User: The target is a DSBA-like thioredoxin domain-containing protein from Actinomycetes.

Target sequence: MQSTGSKTAGTTQLTYVFDAYCGWCFGFGPALTEFVRQNADSIDLSVVSGGLFTGDRVAPMSSAPYLKSANATIAAQTGAIFGDGYSQLVSDGRFVMDSTDAAIGLAALRTQDPTRALDIAKAMQTAFYRDGRSLSDPETYRAIAKSLGLDPSAAVSSLFTADSKDAARADFVRARRLGATSFPTLLFHGSDGSVVKFGSPTSTAADLTRDLKTCVRAYAVA

Starting minibinder: MTEKELKKEFSKETDKVIEYLVKDKGIDLEGEFDQDIFFEVMEPLTEYLEENKLSEEAKDFLYAFIYNLMTENSEVKLEGKEEFADEFLKK

Predicted complex (target, then binder):
């Protein structure tokens, strides 16, 4: 026995890099969810915040007048349903999309159960893109935690910890080091250390499963 | 109006916007999608549309046109998935 690695034996390691304020990620969510469900016994998925609206990009929605057009394109190509609450935010224009706040939110909830990270990401995007709820508001995370059977009080208190803020920044660094220059990005980790992007924002669960099998065959022999 | 009718109605404005982005700003509208490049395009596009006092209908159309052009050119797909597998399995 030559190696005692940190990898989980017998499962394929995947990383999903997304941003809570990425409309393509919202449109991709159902296909990814079904893909993970169908392959749950064979994959181990990490969810990482990529940092779309950070630094100077943090501004009111009115500074991004392309949002209406972008959302229409995404809806047409993925079937995503942007809800009335969200559409009202777009029309008003004063809401600020801060991806650092959302990354802290994911980090805070993810520590309660890392296996629920994708469910948390989906709940965050539903809260924003369906209901128009702020991902900078602690009450949004209280509600998400309650809906997922997590501890709502711990969720809120974790938002304000150095650990959650550090984990959010670490997500941004990791996304960049993995080469995720757009969102959503789905990455396969080969046993030889290779990192391979597969799928696209419009892939079906069947497409993703086919792509995964191709990656496994190509990288099964180290 | 249909997308085809809008393209015809705003064809002059479309040509001017593309010329501005490509010639004046040096932007490669045919490159792969990158979130950083996306913002590099959308900022000057917004400035151009506001400065030239286009109607709201024209601005909505031009945003959609440029956005679709960028996403169509930059959509990441595993084209030739059989090709991908064949290349790695040809050993």
């Amino acid at each position: 026995m030559q190696s005692t690695g940190s990898k989980t034996a017998g499962t394929t390691q995947l990383t999903y890099v997304f941003d809570a304020y990425c409309g393509w990620c919202f449109g991709f969510g159902p296909a990814l969810t079904e893909f993970v469900r169908q392959n749950a016994d064979s994959i181990d998925l990490s969810v990482v915040s990529g940092g779309l609206f950070t630094g100077d990009r943090v501004a009111p929605m009115s500074s991004a007048p392309y949002l209406k057009s972008a959302n229409a394109t995404i809806a047409a190509q993925t079937g995503a349903i942007f809800g009335d609450g969200y559409s009202q935010l777009v029309s008003d224009g004063r809401f600020v999309m801060d991806s650092t706040d959302a990354a802290i939110g994911l980090a805070a909830l993810r520590t309660q159960d890392p296996t629920r990270a994708l469910d948390i990401a989906k709940a965050m995007q539903t809260a924003f893109y369906r209901d128009g709820r702020s991902l900078s508001d602690p009450e949004t995370y209280r509600a998400i935690a309650k809906s997922l059977g997590l501890d709502p009080s711990a969720a809120v208190s974790s938002l304000f910890t150095a650990d959650s803020k550090d984990a959010a920044r670490a997500d941004f660094v990791r996304a960049r080091r993995l080469g995720a220059t757009s969102f959503p990005t789905l990455l396969f980790h080969g046993s030889d250390g290779s990192v391979v992007k597969f799928g696209s924002p419009t892939s079906t669960a069947a497409d993703l499963t086919r792509d995964l099998k191709t990656c496994v065959r190509a990288y099964a022999v180290a | 109006m249909t997308e085809k009718e809008l393209k015809k109605e705003f064809s002059k404005e479309t040509d001017k916007v593309i010329e501005y982005l490509v010639k004046d700003k040096g932007i490669d509208l045919e490159g792969e999608f990158d979130q950083d490049i996306f913002f590099e395009v959308m900022e000057p596009l917004t400035e151009y549309l506001e400065e030239n006092k286009l109607s709201e209908e024209a601005k909505d159309f031009l945003y959609a046109f440029i956005y679709n052009l960028m996403t169509e050119n930059s959509e990441v797909k595993l084209e030739g998935k059989e090709e991908f597998a064949d290349e790695f399995l040809k050993k």

All structures and changes in binding here are computed predictions, not laboratory measurements.

The first round is p.Glu43Lys, at a glutamate in the binder's helix 2 that has no consistent contact with the target. What happens?

Advisor: By the model, the design is about as likely to bind as before. The binder shifts on the target, but Lys43 finds no lasting partner either, which may be why reversing the charge matters so little. The starting design stays.

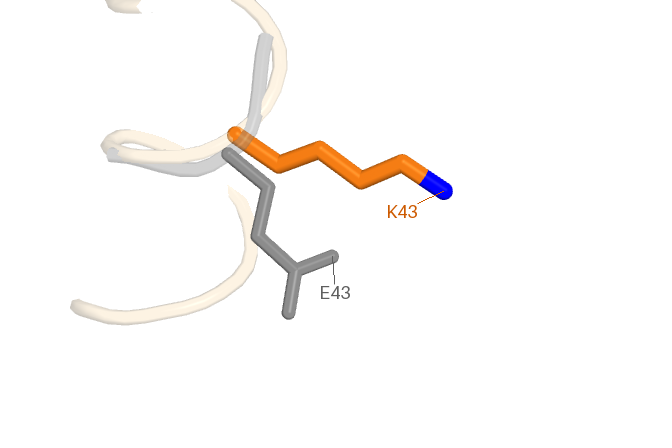
The site of p.Glu43Lys, with the old side chain gray and the new one orange; target residues, blue in close-ups, are too distant to appear. These views use one predicted model apiece and draw its polar contacts as dashes; the text follows the consensus of the predictions, so the two can differ.

User: What about p.Gln35Ile + p.Tyr67Phe? Gln35, in helix 2, lies against target Leu52, Ser182 and Phe183, with a backbone-to-backbone hydrogen bond to Thr181. Tyr67, in helix 3, hydrogen-bonds to target Trp24 and touches Ala70 and Thr73.

Advisor: This design is far more likely to bind, by the model, and becomes the best design so far. Ile35 keeps the backbone bond and rests against target Leu52, Thr181 and Phe183. Phe67 gives up the hydrogen bond and nestles among target Trp24, Ala70, Thr73 and Ile74. Both patches are largely nonpolar and plausibly suit less polar side chains, though the two contributions cannot be separated here.

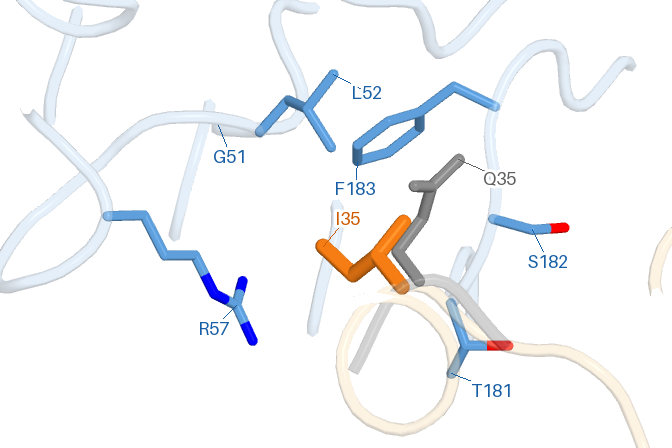
Binder p.Gln35Ile beside target Leu52, Thr181, Ser182 and Phe183.

User: Next is p.Phe67Tyr + p.Lys81Met. Phe67 occupies that Trp24 patch, and Lys81, in helix 4, touches target Lys197.

Advisor: The model rates this less likely to bind, so neither substitution is kept. Tyr67 hydrogen-bonds to target Trp24 but misses Ile74, Met81 has no regular partner, and binder Thr71 leaves Trp24. The hydroxyl may keep the ring from seating well, although position 81 could also contribute.

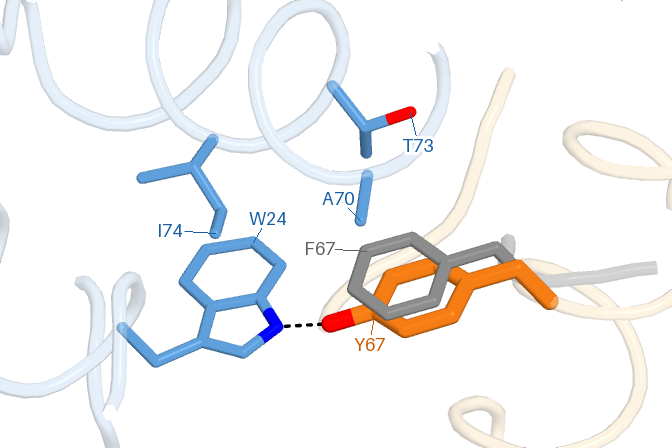
Binder p.Phe67Tyr among target Trp24, Ala70, Thr73 and Ile74.

User: And p.Ala58Ile? Ala58, in helix 3, has no consistent target contact.

Advisor: The binder is far more likely to bind, by the model, and Ile58 is carried forward. It makes no lasting target contact either, so its contacts do not explain the gain. The pose shifts, perhaps because the larger side chain adjusts how the binder's helices fit together.

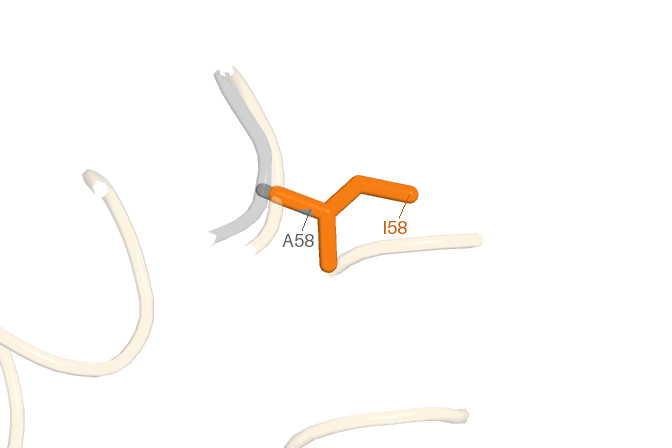
Binder p.Ala58Ile, with no target residue near enough to show.

User: How does p.Asp36Glu + p.Phe39Lys fare? In helix 2, Asp36 forms a salt bridge with target Arg57, and Phe39 presses against Leu52, Phe53 and Arg57.

Advisor: It is far less likely to bind, by the model, and is dropped. The binder cannot be placed reliably, so its new contacts are unknown. A plausible cause is putting a positive lysine beside the target's arginine and nonpolar residues, but that substitution is not tested alone.

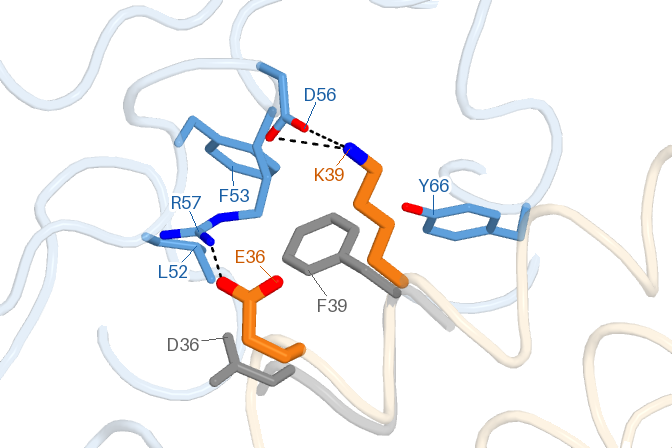
Binder p.Asp36Glu + p.Phe39Lys with target Leu52, Phe53, Asp56, Arg57 and Tyr66.

User: The next round is p.Leu21Phe + p.Phe33Pro. Leu21, in helix 1, has no regular target partner, while Phe33, in a loop, touches target Ser182.

Advisor: By the model, this is more likely to bind, making it the best design so far. Phe21 stays off the interface, and the Pro33 backbone hydrogen-bonds to target Thr181. Binder Glu50 and Glu72 now reach target Pro65 and Ser200 respectively, while binder Asp60 loses its links to Lys68 and Ser69. Proline may stiffen the loop usefully, or Phe21 may improve internal packing.

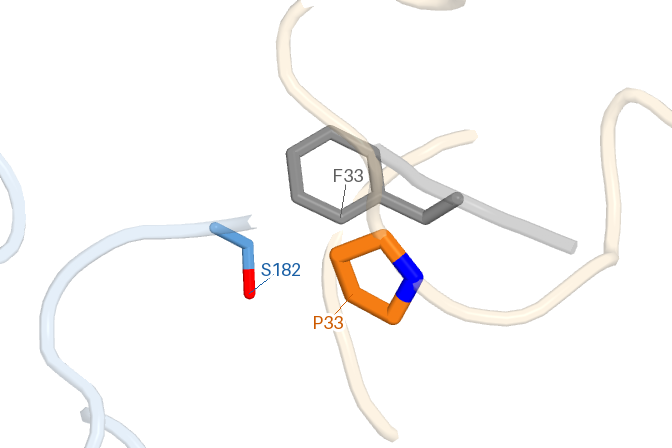
Binder p.Phe33Pro next to target Ser182.

User: What of p.Asp34Tyr + p.Met42Ile? Loop residue Asp34 only grazes target Thr181 and Ser182, and Met42, in helix 2, leans on target Tyr66.

Advisor: The model finds it far less likely to bind, and it is set aside. Tyr34 rests on target Thr181 and Ile42 still meets Tyr66, but the newly gained contacts of binder Pro33, Glu50 and Glu72 disappear. A bulky loop residue or a branched helix residue could be nudging the binder out of position.

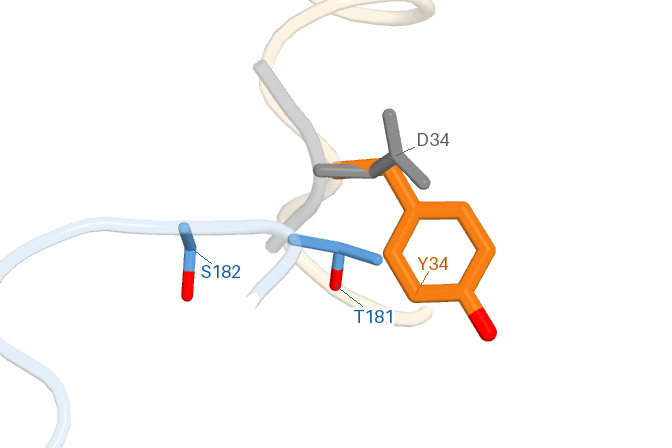
Binder p.Asp34Tyr beside target Thr181 and Ser182.

User: And p.Phe39Leu + p.Tyr63Ile? Phe39 covers target Leu52, Phe53 and Arg57, while Tyr63, in helix 3, lies against target Pro65 and Tyr66.

Advisor: This pair leaves the design far less likely to bind, by the model, so both rings stay. Leu39 retains only target Arg57, and Ile63 only Tyr66. Binder Asn73 picks up target Trp24 and Gln77, but binder Phe67 loses Ile74. The smaller side chains probably cannot span the surfaces that the rings cover.

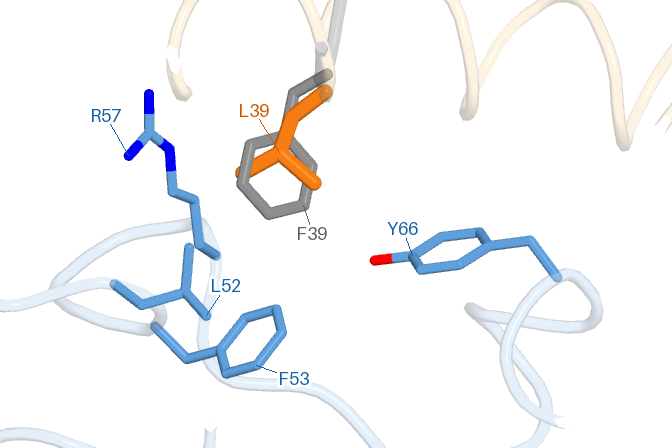
Binder p.Phe39Leu with target Leu52, Phe53, Arg57 and Tyr66.

User: Next comes p.Ile35Leu + p.Phe67Tyr. Ile35 touches target Leu52 and Phe183 and bonds to the Thr181 backbone. Phe67 contacts target Trp24, Ala70, Thr73 and Ile74.

Advisor: By the model, the result is less likely to bind, and it is not kept. Leu35 preserves the isoleucine's contacts, whereas Tyr67 again bonds to target Trp24 and loses Ile74. Binder Asn68 also loses its hydrogen bond to target Gln77. The repeated pattern suggests that tyrosine's bond does not repay the lost nonpolar contact.

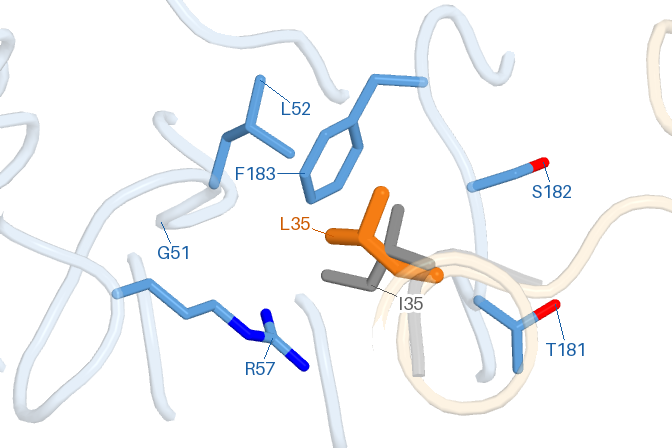
Binder p.Ile35Leu near target Leu52, Thr181 and Phe183.

User: What happens with p.Phe21Leu + p.Phe67Tyr? Phe21 has no lasting target contact, and Phe67 spans the patch from target Trp24 to Ile74.

Advisor: That design is far less likely to bind, by the model, and both phenylalanines remain. Tyr67 once more bonds to target Trp24 without reaching Ile74, and Leu21 stays off the interface. The drop exceeds those in the other rounds restoring Tyr67, hinting that Phe21 helps indirectly, though no variant isolates it.

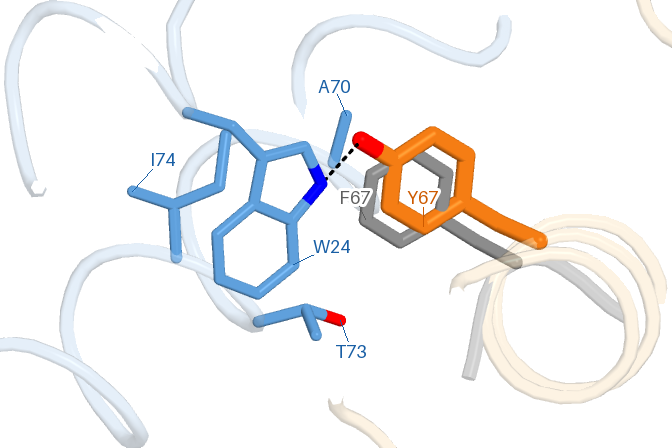
Binder p.Phe67Tyr facing target Trp24, Ala70, Thr73 and Ile74.

User: How about p.Phe67Leu + p.Glu72Ile? Phe67 sits in the same patch. Glu72, in a loop, forms a salt bridge with target Lys197 and touches Ser200 and Pro201.

Advisor: The model judges it less likely to bind, so the best design so far stands. Leu67 meets target Tyr66, Ser69 and Ala70, away from Trp24 and Ile74, and Ile72 keeps only Pro201. Losing either the ring's reach or the charge pairing could account for this.

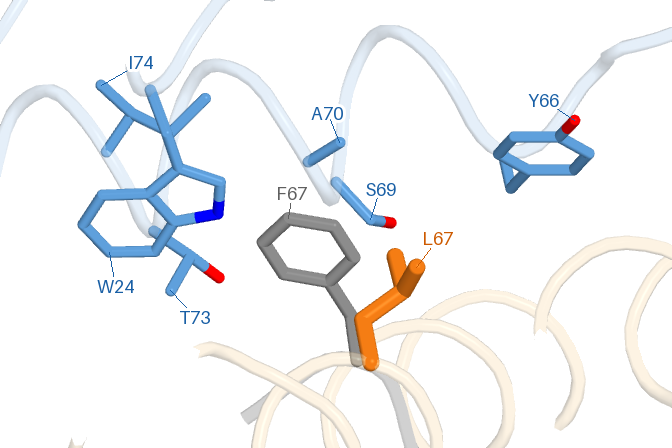
Binder p.Phe67Leu amid target Trp24, Tyr66, Ser69, Ala70 and Ile74.

User: And p.Asp36Gln + p.Asp60Leu? Asp36 has its salt bridge to target Arg57, while Asp60, in helix 3, now just brushes target Ser69.

Advisor: The likelihood of binding is essentially unchanged, by the model, and neither is adopted. Gln36 only skims target Arg57, as Leu60 does Ser69. The salt bridge seems dispensable, perhaps because water competes for such charged groups.

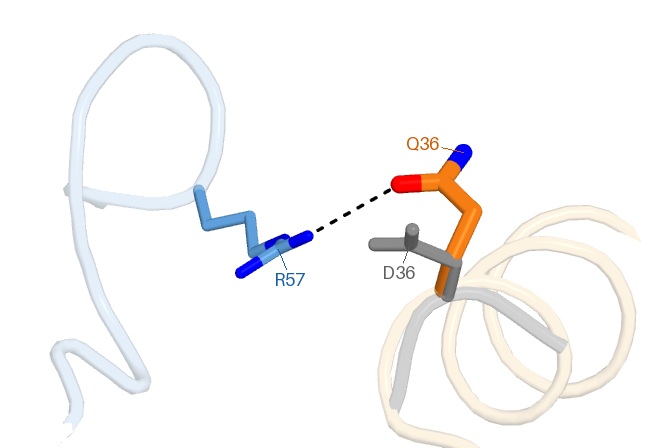
Binder p.Asp36Gln opposite target Arg57.

User: What does p.Tyr63Phe do alone? Tyr63 rests on target Pro65 and Tyr66.

Advisor: It makes the design less likely to bind, by the model, so tyrosine stays. Phe63 keeps target Tyr66 but trades Pro65 for Ser69 and Ala70. Binder Glu50 also leaves Pro65, and binder Asn68 loses its hydrogen bond to target Thr73. The hydroxyl appears to help position this ring, even without a predicted hydrogen bond to the target.

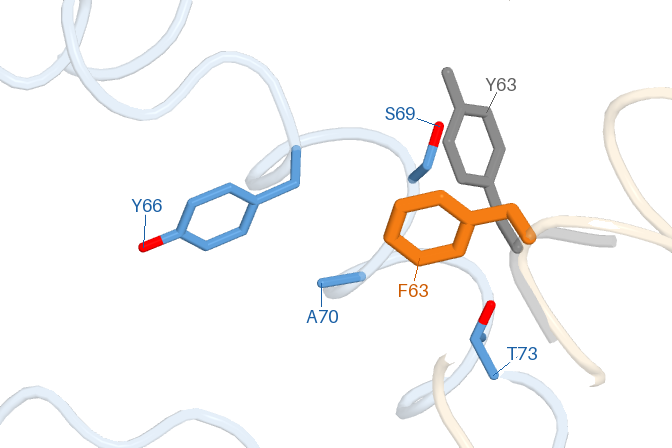
Binder p.Tyr63Phe, with the old binder overlaid on the new pose, near target Tyr66, Ser69, Ala70 and Thr73.

User: Next is p.Ile35Ala, at the residue touching target Leu52 and Phe183 and bonding to the Thr181 backbone.

Advisor: By the model, it is about equally likely to bind, and Ile35 is retained. Ala35 loses the side-chain contacts but keeps the backbone bond, suggesting that backbone placement matters more here than bulk. It also hints that Phe67 supplies much of the earlier joint gain, although removing Gln35 could have helped too.

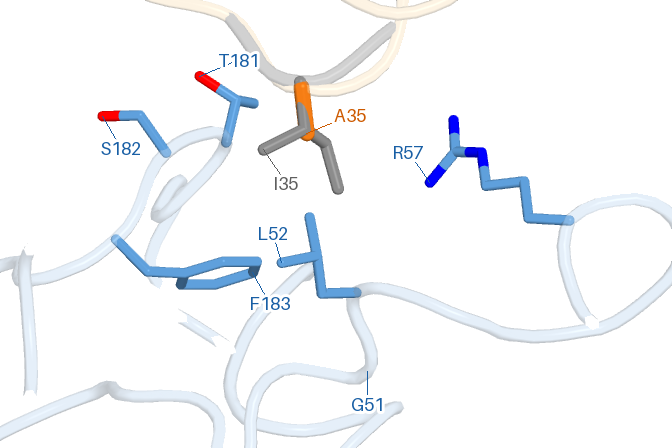
Binder p.Ile35Ala beside target Leu52, Thr181 and Phe183.

User: What about p.Ile35Leu + p.Ala64Tyr? Ile35 has those same contacts, and Ala64, in helix 3, lightly touches target Ser69.

Advisor: This version is less likely to bind, by the model, and is discarded. Leu35 reproduces the isoleucine's contacts and Tyr64 presses on target Ser69, while binder Phe67 loses Ile74 and binder Glu72 loses Ser200. The large tyrosine may prop helix 3 away from the target, though leucine could share the blame.

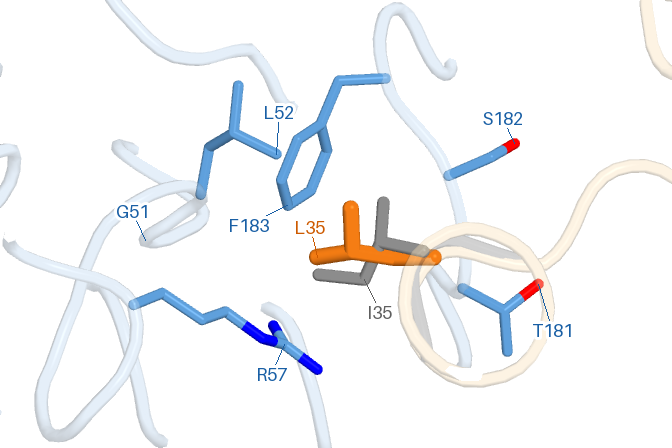
Binder p.Ile35Leu with target Leu52, Thr181, Ser182 and Phe183.

User: And p.Tyr63Thr + p.Glu72Ser? Tyr63 contacts target Pro65 and Tyr66, and Glu72 engages target Lys197, Ser200 and Pro201.

Advisor: The model makes this one less likely to bind, and it goes no further. Thr63 reaches only target Tyr66, and Ser72 merely grazes Gln77. Binder Thr71 gains a hydrogen bond to target Trp24, but both replacements look too short to maintain the original contacts.

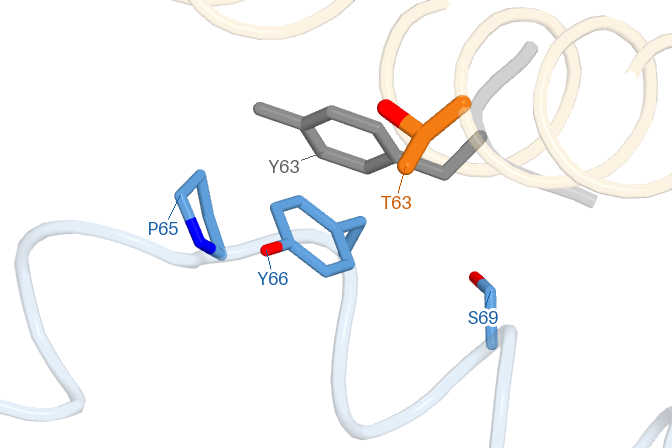
Binder p.Tyr63Thr near target Pro65, Tyr66 and Ser69.

User: How does p.Ile35Ala + p.Thr46Val do? Ile35 meets target Leu52, Thr181 and Phe183, while Thr46, in helix 2, touches target Pro65.

Advisor: It is about as likely to bind as the best design so far, by the model, and does not replace it. Ala35 keeps its backbone bond to target Thr181, though binder Pro33 loses its own. Val46 touches target Pro65 and Tyr66. Valine resembles threonine in shape, so the hydroxyl is probably unnecessary.

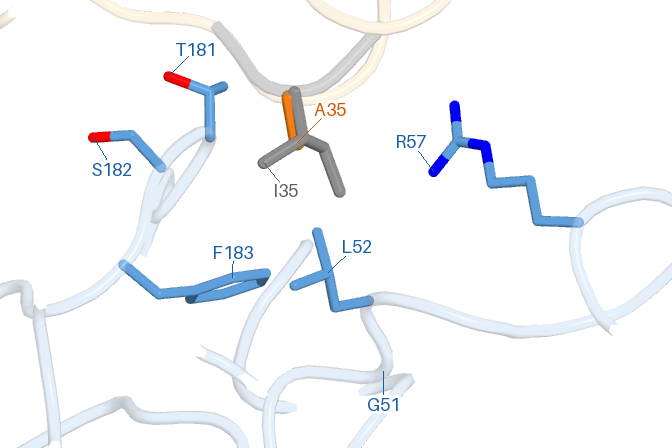
Binder p.Ile35Ala facing target Leu52, Thr181 and Phe183.

User: What about p.Phe39Tyr + p.Phe67Glu? Phe39 lies on target Leu52, Phe53 and Arg57, and Phe67 on target Trp24, Ala70, Thr73 and Ile74.

Advisor: By the model, the design is far less likely to bind, and neither substitution survives. Tyr39 holds only target Arg57. Glu67 hydrogen-bonds to target Ser69 and the Ala70 backbone, abandoning Trp24, Thr73 and Ile74. Added polarity probably suits these patches poorly, though the cost cannot be divided between them.

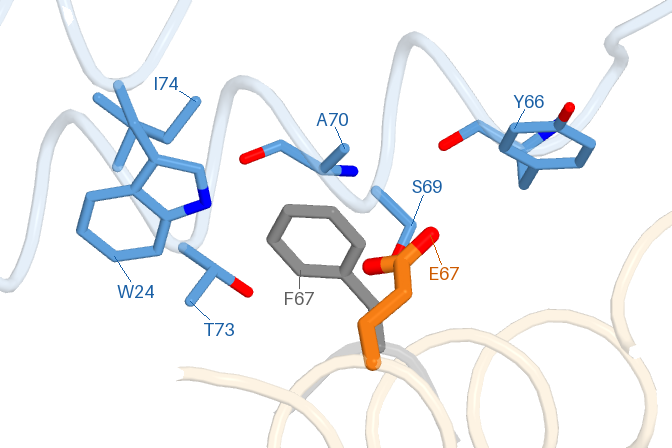
Binder p.Phe67Glu among target Trp24, Ser69, Ala70, Thr73 and Ile74.

User: Which design is best overall, and what does this target want from a binder?

Advisor: The best carries p.Leu21Phe + p.Phe33Pro + p.Gln35Ile + p.Ala58Ile + p.Tyr67Phe. By the model, it is far more likely to bind than the starting design, and its interface is predicted with confidence.

Final sequence: MTEKELKKEFSKETDKVIEYFVKDKGIDLEGEPDIDIFFEVMEPLTEYLEENKLSEEIKDFLYAFIFNLMTENSEVKLEGKEEFADEFLKK

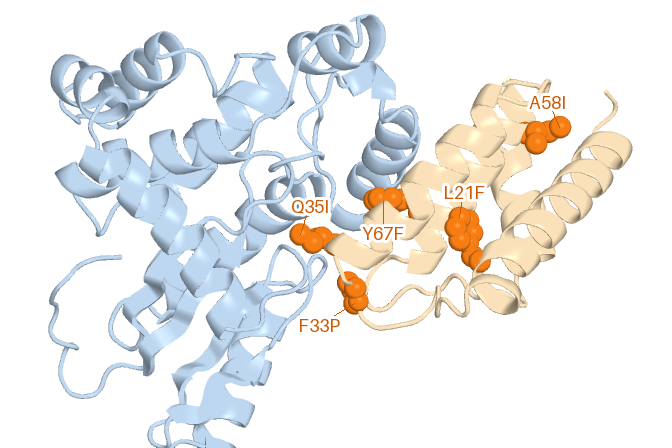
The final complex, with the target pale blue, the binder pale orange and side chains that differ from the start as orange spheres.

The predictions favor aromatic anchors on the binder: Phe39 against target Leu52, Phe53 and Arg57, Tyr63 against Pro65 and Tyr66, and Phe67 reaching from Trp24 to Ile74. Only position 63 is tested alone, but every variant replacing one of these anchors fares worse.

Around them, the predictions favor a backbone hydrogen bond from binder position 35 to target Thr181, with either isoleucine or alanine, and probably Glu72 paired with target Lys197 and a small residue at binder position 64. They also favor Ile58, away from the interface, and Phe21 together with Pro33. Binder positions 36, 43, 46 and 60 tolerate some change. The things to avoid, by the model, are shrinking the anchors, adding hydroxyls or charges at 39 and 67, removing the hydroxyl at 63, and combining Tyr34 with Ile42.